Engineer: A leucine near the end of a helix, just ahead of a loop, marks the site in question on EthD, the bacterial ethyl tert-butyl ether degradation protein.

The target is: MVKIVFCLRRNPAMSTEEFQDYWRNRHASLVAERAASLGILRYVQSHRLQTAAFDYMADERGCHVPPYDGVAELWFGSEKVLTRTKAPPEAALEATRDLIADEARFIDLQNSPIFVAVEHEIL

The starting nanobody, numbered sequentially along its chain, is: DVQLQESGGGLVQAGGSLRLSCAASGSDLTEFTAGWWRQAPGKEREFVARIDRFGVITLADSVKGRFTISIDSAENTLALQMNRLKPEDTAVYYCFAGMLFIYWGQGTQVTVSS

Co-folded model of the target and the binder:
């Protein structure tokens, strides 16, 4: 099992509240509707809490990179689902285009890392 | 179904040139990120070059100034022009295309003799 990890910085034209609302209530529906055709087994959104109460964790470690506004995680059955010798059906390509286009509405794409990961369960 | 078919590999002397082609059927390559990776014997697969759907080109440092990548939209083919080839460029070259999913060709052998 592998996952896509998308580390989001909000579109600077949006407030944090607008970003969180769009992501959870608009974009999430688009992903859910397309999940089966794309082979997405699980989709989780982690929204950064809007509080200074935990800022000390970064200060104590010397973490200087500004935190992301959230993290999206999408699980797939194996790396082979993402790597193929034949293209997916047109419906899956269209679903991918739709999601990429919608991401540009609320995500600062130039400053938002995305990568594929494997999990190692420690606890 | 779309498949990727590489051609143009072969044996060439150091300092020479080769042009690799990758023909796609079914889907328009200009809608994908498309490019080339290579794998030398006993080594991990190494990035060579890509062109994204906006036309932005990225080249590996080891090939900058020597290799160029292009798409012929009319023929739906991806090309890699390889100039001033070195023995270190010897590898199997794989074309790829991707959006969410990535698709690989079967590879074509390039051998550069000293």
């Amino acid at each position: 099992m592998v996952k896509i990890v998308f580390c989001l910085r909000r579109n600077p034209a949006m407030s944090t509240e607008e970003f969180q609302d769009y992501w959870r209530n608009r974009h999430a529906s688009l992903v859910a509707e397309r999940a089966a055709s794309l082979g997405i087994l699980r989709y989780v959104q982690s929204h950064r809490l809007q509080t200074a109460a935990f800022d000390y964790m970064a200060d104590e470690r010397g973490c200087h990179v500004p935190p992301y506004d959230g993290v999206a995680e999408l699980w797939f059955g194996s790396e082979k689902v993402l790597t193929r010798t034949k293209a997916p059906p047109e419906a899956a390509l269209e679903a991918t285009r739709d999601l990429i286009a919608d991401e540009a509405r609320f995500i600062d794409l130039q400053n938002s890392p995305i990568f594929v990961a494997v999990e190692h369960e420690i606890l | 179904d779309v498949q990727l078919q590489e051609s143009g590999g072969g044996l060439v002397q150091a300092g020479g040139s080769l042009r690799l082609s990758c023909a796609a059927s079914g889907s328009d390559l200009t809608e994908f990120t498309a490019g080339w990776w290579r794998q030398a014997p006993g080594k991990e697969r190494e990035f060579v070059a890509r062109i994204d759907r906006f036309g932005v080109i990225t080249l590996a440092d080891s090939v900058k100034g020597r290799f160029t990548i292009s798409i012929d939209s009319a023929e739906n083919t991806l090309a890699l022009q390889m100039n001033r080839l070195k023995p270190e460029d010897t590898a199997v070259y794989y074309c790829f295309a991707g959006m969410l999913f990535i698709y690989w060709g079967q590879g074509t052998q390039v051998t550069v003799s000293s």

Analyst: Structures and outcomes alike are computed here, not measured. Each step is compared with the incumbent, the best design so far. At first that is the starting nanobody, which has no reliable placement on the target.

Engineer: What comes of asparagine in place of Phe101, in the binder's CDR3 loop?

Analyst: It ranks worse. An aromatic ring gives way to a small polar amide, but neither version docks convincingly, so contacts cannot explain the result.

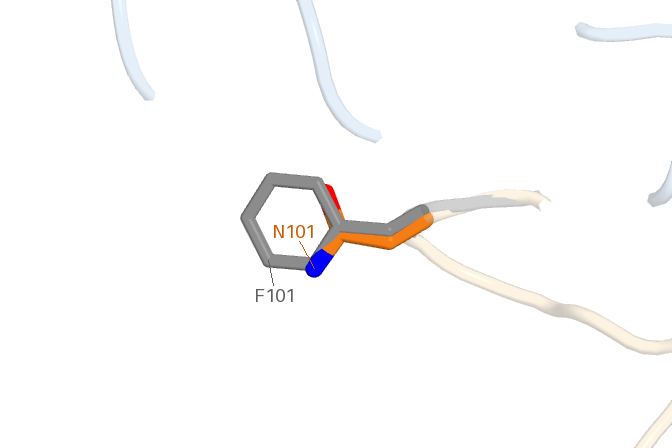
Asparagine (orange) in place of Phe101 (gray, overlaid on the new pose), with no target residue, otherwise blue, close enough to draw. The close-ups each come from a single predicted structure, whose polar contacts are dashed; the text follows the consensus of the predictions, so the two can differ.

Engineer: How about aspartate in place of Glu31 with leucine in place of Phe32, both in CDR1?

Analyst: The pair ranks worse. One edit shortens an acid and the other removes a ring. The pose stays uncertain, and this step cannot separate their effects.

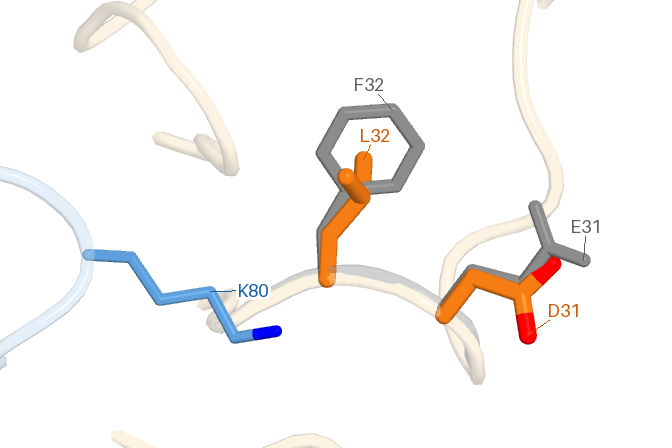
Aspartate and leucine in place of Glu31 and Phe32, old binder overlaid on the new pose, with target Lys80.

Engineer: And isoleucine in place of Phe101?

Analyst: That ranks worse too. There are no trustworthy contacts to compare, though it suggests that hydrophobicity alone is not enough here.

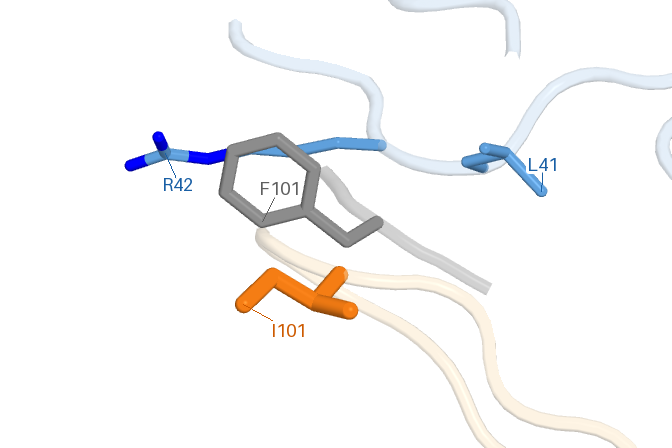
Isoleucine in place of Phe101, old binder overlaid on the new pose, with target Leu41 and Arg42.

Engineer: What about tyrosine in place of Phe101?

Analyst: It also ranks worse. Tyrosine keeps the ring and adds only a hydroxyl, but without a settled pose the cause is unclear.

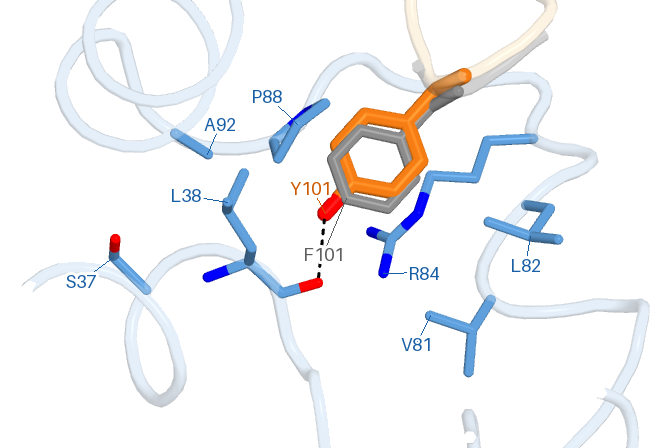
Tyrosine in place of Phe101, with target residues including Leu38, Val81, Leu82 and Pro88.

Engineer: Suppose aspartate in place of Glu31 comes with glutamate in place of Tyr103, in CDR3?

Analyst: The design ranks worse. It trades an aromatic side chain for extra negative charge, and its placement is too doubtful to blame either edit.

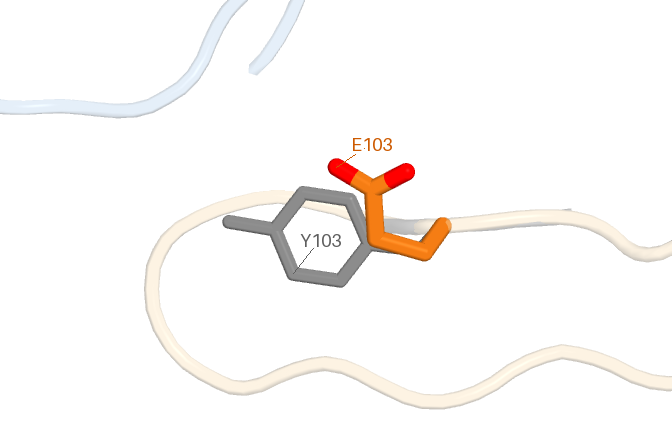
Glutamate in place of Tyr103, old binder overlaid on the new pose, with no target residue in drawing range.

Engineer: How does threonine in place of Ser27, in CDR1, fare with phenylalanine in place of Leu100, in CDR3?

Analyst: Together they rank worse. Both add bulk, but no dependable interface shows which one matters.

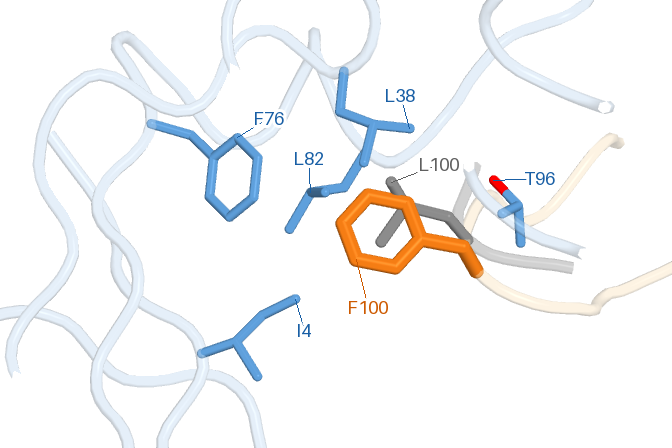
Phenylalanine in place of Leu100, with target Ile4, Leu38, Phe76, Leu82 and Thr96.

Engineer: What does alanine in place of Tyr103 do?

Analyst: It ranks worse. The side chain shrinks to a methyl group, and the binder still finds no definite position.

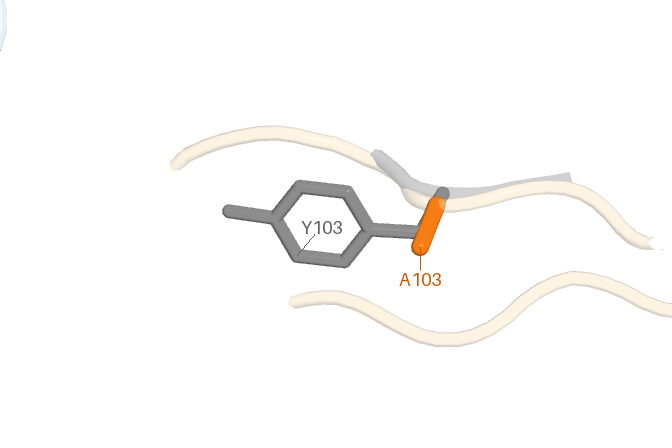
Alanine in place of Tyr103, old binder overlaid on the new pose, with no target residue near enough to show.

Engineer: And aspartate in place of Glu31 by itself?

Analyst: Alone, it ranks worse, so the starting sequence remains the incumbent. The charge is unchanged, which hints that length matters, although no reliable contacts confirm it.

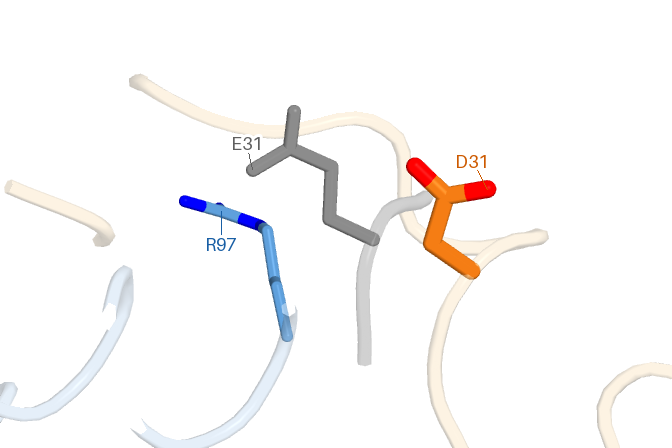
Aspartate in place of Glu31, with target Arg97.

Engineer: What happens with methionine in place of Ile102, in CDR3?

Analyst: This ranks better and becomes the incumbent. A credible pose appears where there was none, with the backbone of Met102 hydrogen-bonded to the backbone of the target's Leu82 and Arg84. Those bonds involve no side chain, so the benefit may be indirect: losing isoleucine's branch next to the backbone could let the loop settle against the target.

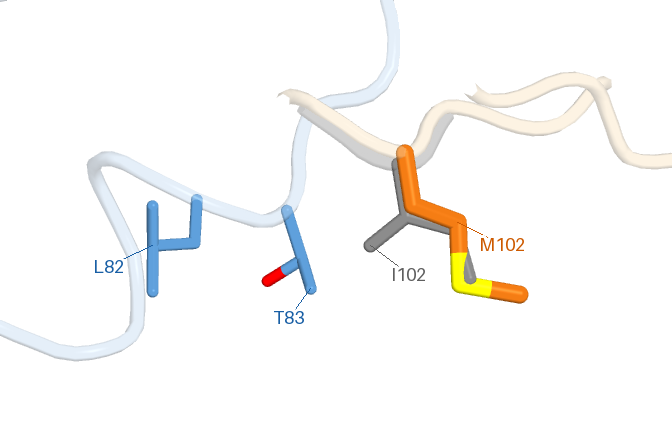
Methionine in place of Ile102, with target Leu82 and Thr83.

Engineer: On that background, what about serine in place of Phe101?

Analyst: It ranks far worse. In the incumbent, Phe101 rests against the target's Leu38, Val81, Leu82 and Pro88. Serine is probably too small to cover that hydrophobic patch, and the pose becomes uncertain again.

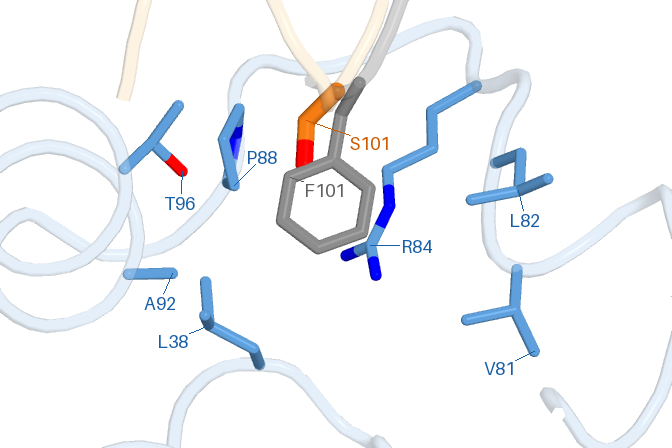
Serine in place of Phe101, overlaid on the earlier pose, with target residues including Leu38, Val81, Leu82 and Pro88.

Engineer: And histidine in place of Phe101?

Analyst: Histidine ranks better and is carried forward. On the target, it keeps contact with Leu38, Leu82 and Pro88, exchanges Val81 for Arg84, and adds a hydrogen bond to the backbone of Leu38. A compact ring that both packs and hydrogen-bonds seems to suit this spot. Asparagine, serine and isoleucine lack the ring, while tyrosine holds its polar group farther out, though only serine shares this background.

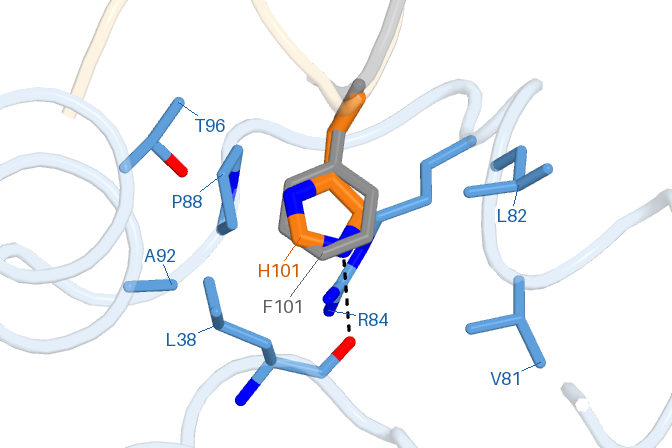
Histidine in place of Phe101, with target residues including Leu38, Leu82, Arg84 and Pro88.

Engineer: What of asparagine in place of Asp52, in CDR2, with alanine in place of Gly98, in CDR3?

Analyst: The combination ranks better, and both edits join the incumbent. Neither position touches the target consistently, before or after, so contacts do not explain the gain. Alanine might stiffen the loop, or removing a charge might help, but neither edit can take the credit alone.

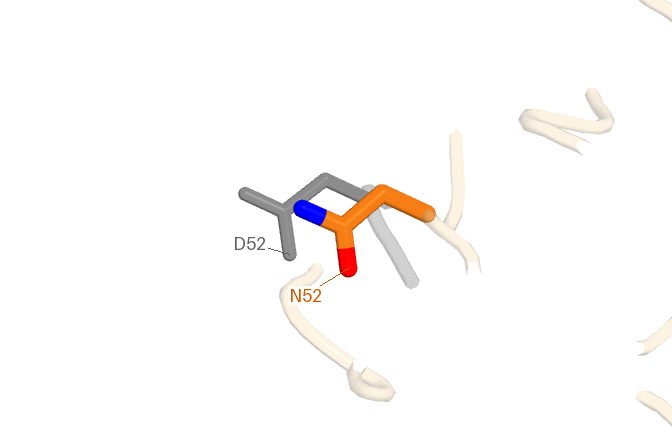
Asparagine in place of Asp52, with no target residue close enough to draw.

Engineer: How does isoleucine in place of Leu100 rank?

Analyst: Far worse. Leu100 nestles among the target's Leu38, Phe76, Leu82 and Thr96, whereas with isoleucine the binder has no reliable placement. The two side chains are equal in size and both hydrophobic, so the pocket probably discriminates by shape, favoring a branch farther from the backbone.

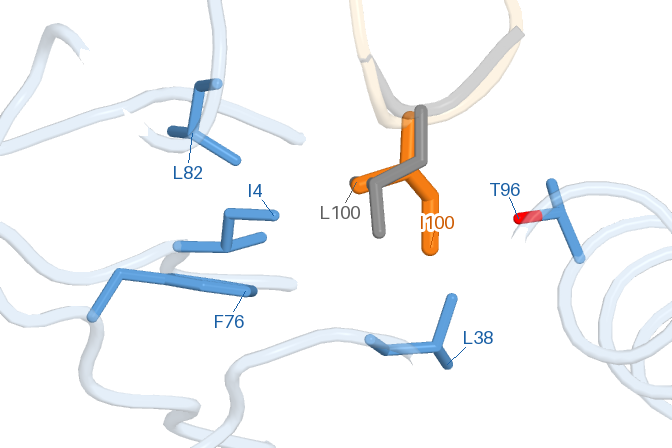
Isoleucine in place of Leu100, with target Ile4, Leu38, Phe76, Leu82 and Thr96.

Engineer: And threonine in place of Leu100?

Analyst: That ranks far worse as well, and leucine stays. Threonine only grazes the target's Ile4, Leu82 and Thr96. The binder's Met102 loses its backbone bond to target Arg84, and its Tyr103 loses contact with target Ala87. A new backbone hydrogen bond from binder Asp1 to target Glu90 does not compensate. A short, polar side chain likely leaves the pocket underfilled.

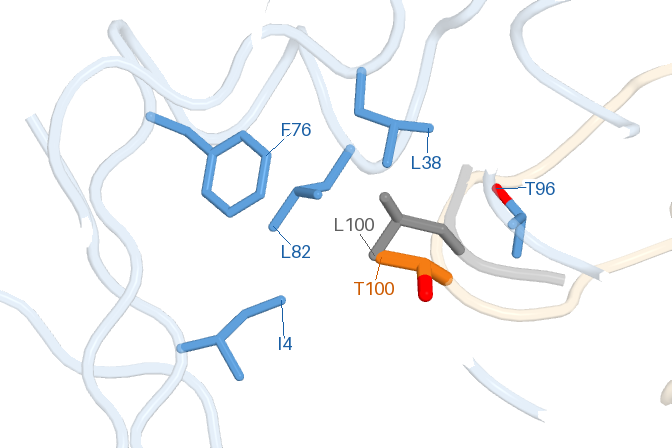
Threonine in place of Leu100, with target Ile4, Leu38, Phe76, Leu82 and Thr96.

Engineer: What follows from isoleucine in place of Glu31?

Analyst: The design ranks worse, so glutamate is kept. Glu31 forms a salt bridge with the target's Arg97, which isoleucine merely brushes. Binder Met99 gains contact with target Leu93, apparently too little to offset the loss. Taken with the aspartate step, this suggests that both charge and reach count.

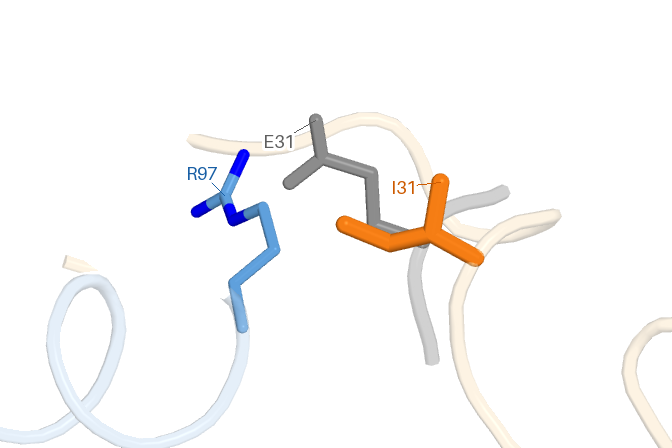
Isoleucine in place of Glu31, with target Arg97.

Engineer: What about tyrosine in place of Met102?

Analyst: It ranks better and becomes the incumbent. Like methionine, tyrosine lies against the target's Thr83 and bonds backbone to backbone with its Leu82, though the bond to its Arg84 is gone. Elsewhere, binder Met99 gains packing on target Leu93, binder His101 picks up target Pro88 again, and the binder's framework residue Trp104 hydrogen-bonds to the backbone of target Thr83. Binder Tyr103 loses contact with target Ala87. The gain may therefore come from the whole loop sitting differently.

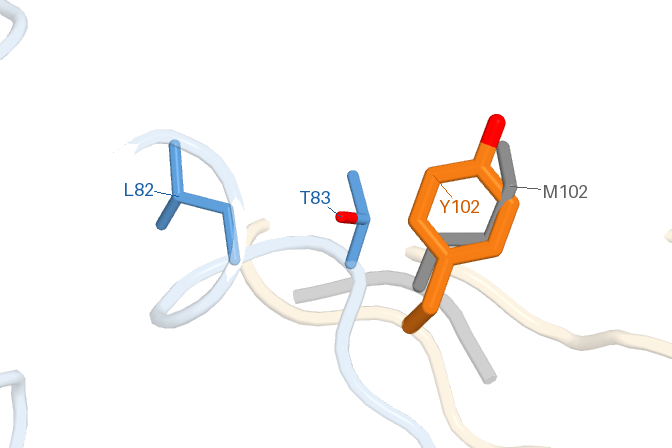
Tyrosine in place of Met102, with target Leu82 and Thr83.

Engineer: Which design is best overall?

Analyst: This incumbent, which carries Asn52, Ala98, His101 and Tyr102. It ranks far better than the start, and its predicted interface is moderately confident.

Its sequence is: DVQLQESGGGLVQAGGSLRLSCAASGSDLTEFTAGWWRQAPGKEREFVARINRFGVITLADSVKGRFTISIDSAENTLALQMNRLKPEDTAVYYCFAAMLHYYWGQGTQVTVSS

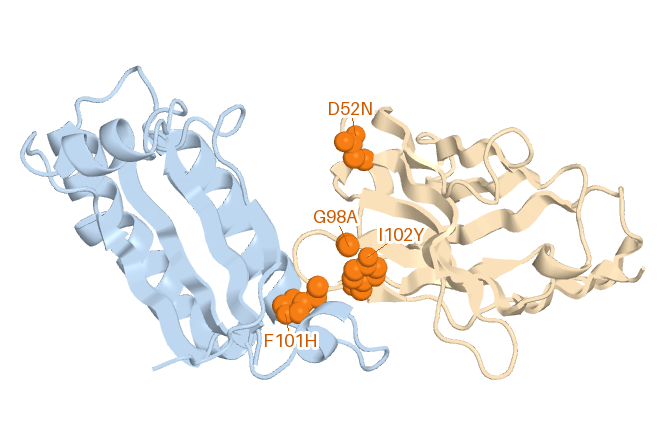
The whole final complex, target pale blue and binder pale orange, with side chains that differ from the start as orange spheres.

Engineer: So what does this target want from a binder?

Analyst: The predictions favor a CDR3 that fits a largely hydrophobic patch and hydrogen-bonds to the backbone around it. At the center, they favor leucine at binder position 100, against the target's Leu38, Phe76, Leu82 and Thr96, and histidine at 101, which packs while bonding to the backbone of target Leu38. At 102, where the backbone pairs with target Leu82, tyrosine is preferred to methionine, and methionine to isoleucine. In CDR1, they favor glutamate at 31 to reach target Arg97.

Other residues support the modelled interface, with less evidence about alternatives. The binder's Met99 lies along the target's Leu93, Thr96, Arg97 and Ile100. Its Phe32 and Tyr103 cover target Leu93, its Ser27 hydrogen-bonds to target Arg97, and its Trp104 meets target Thr83 and Thr85. Asn52 and Ala98 are favored only as a pair.

The predictions argue against isoleucine or threonine at 100, ringless side chains or tyrosine at 101, a shorter acid or a hydrophobic residue at 31, and trimming away the ring at 103.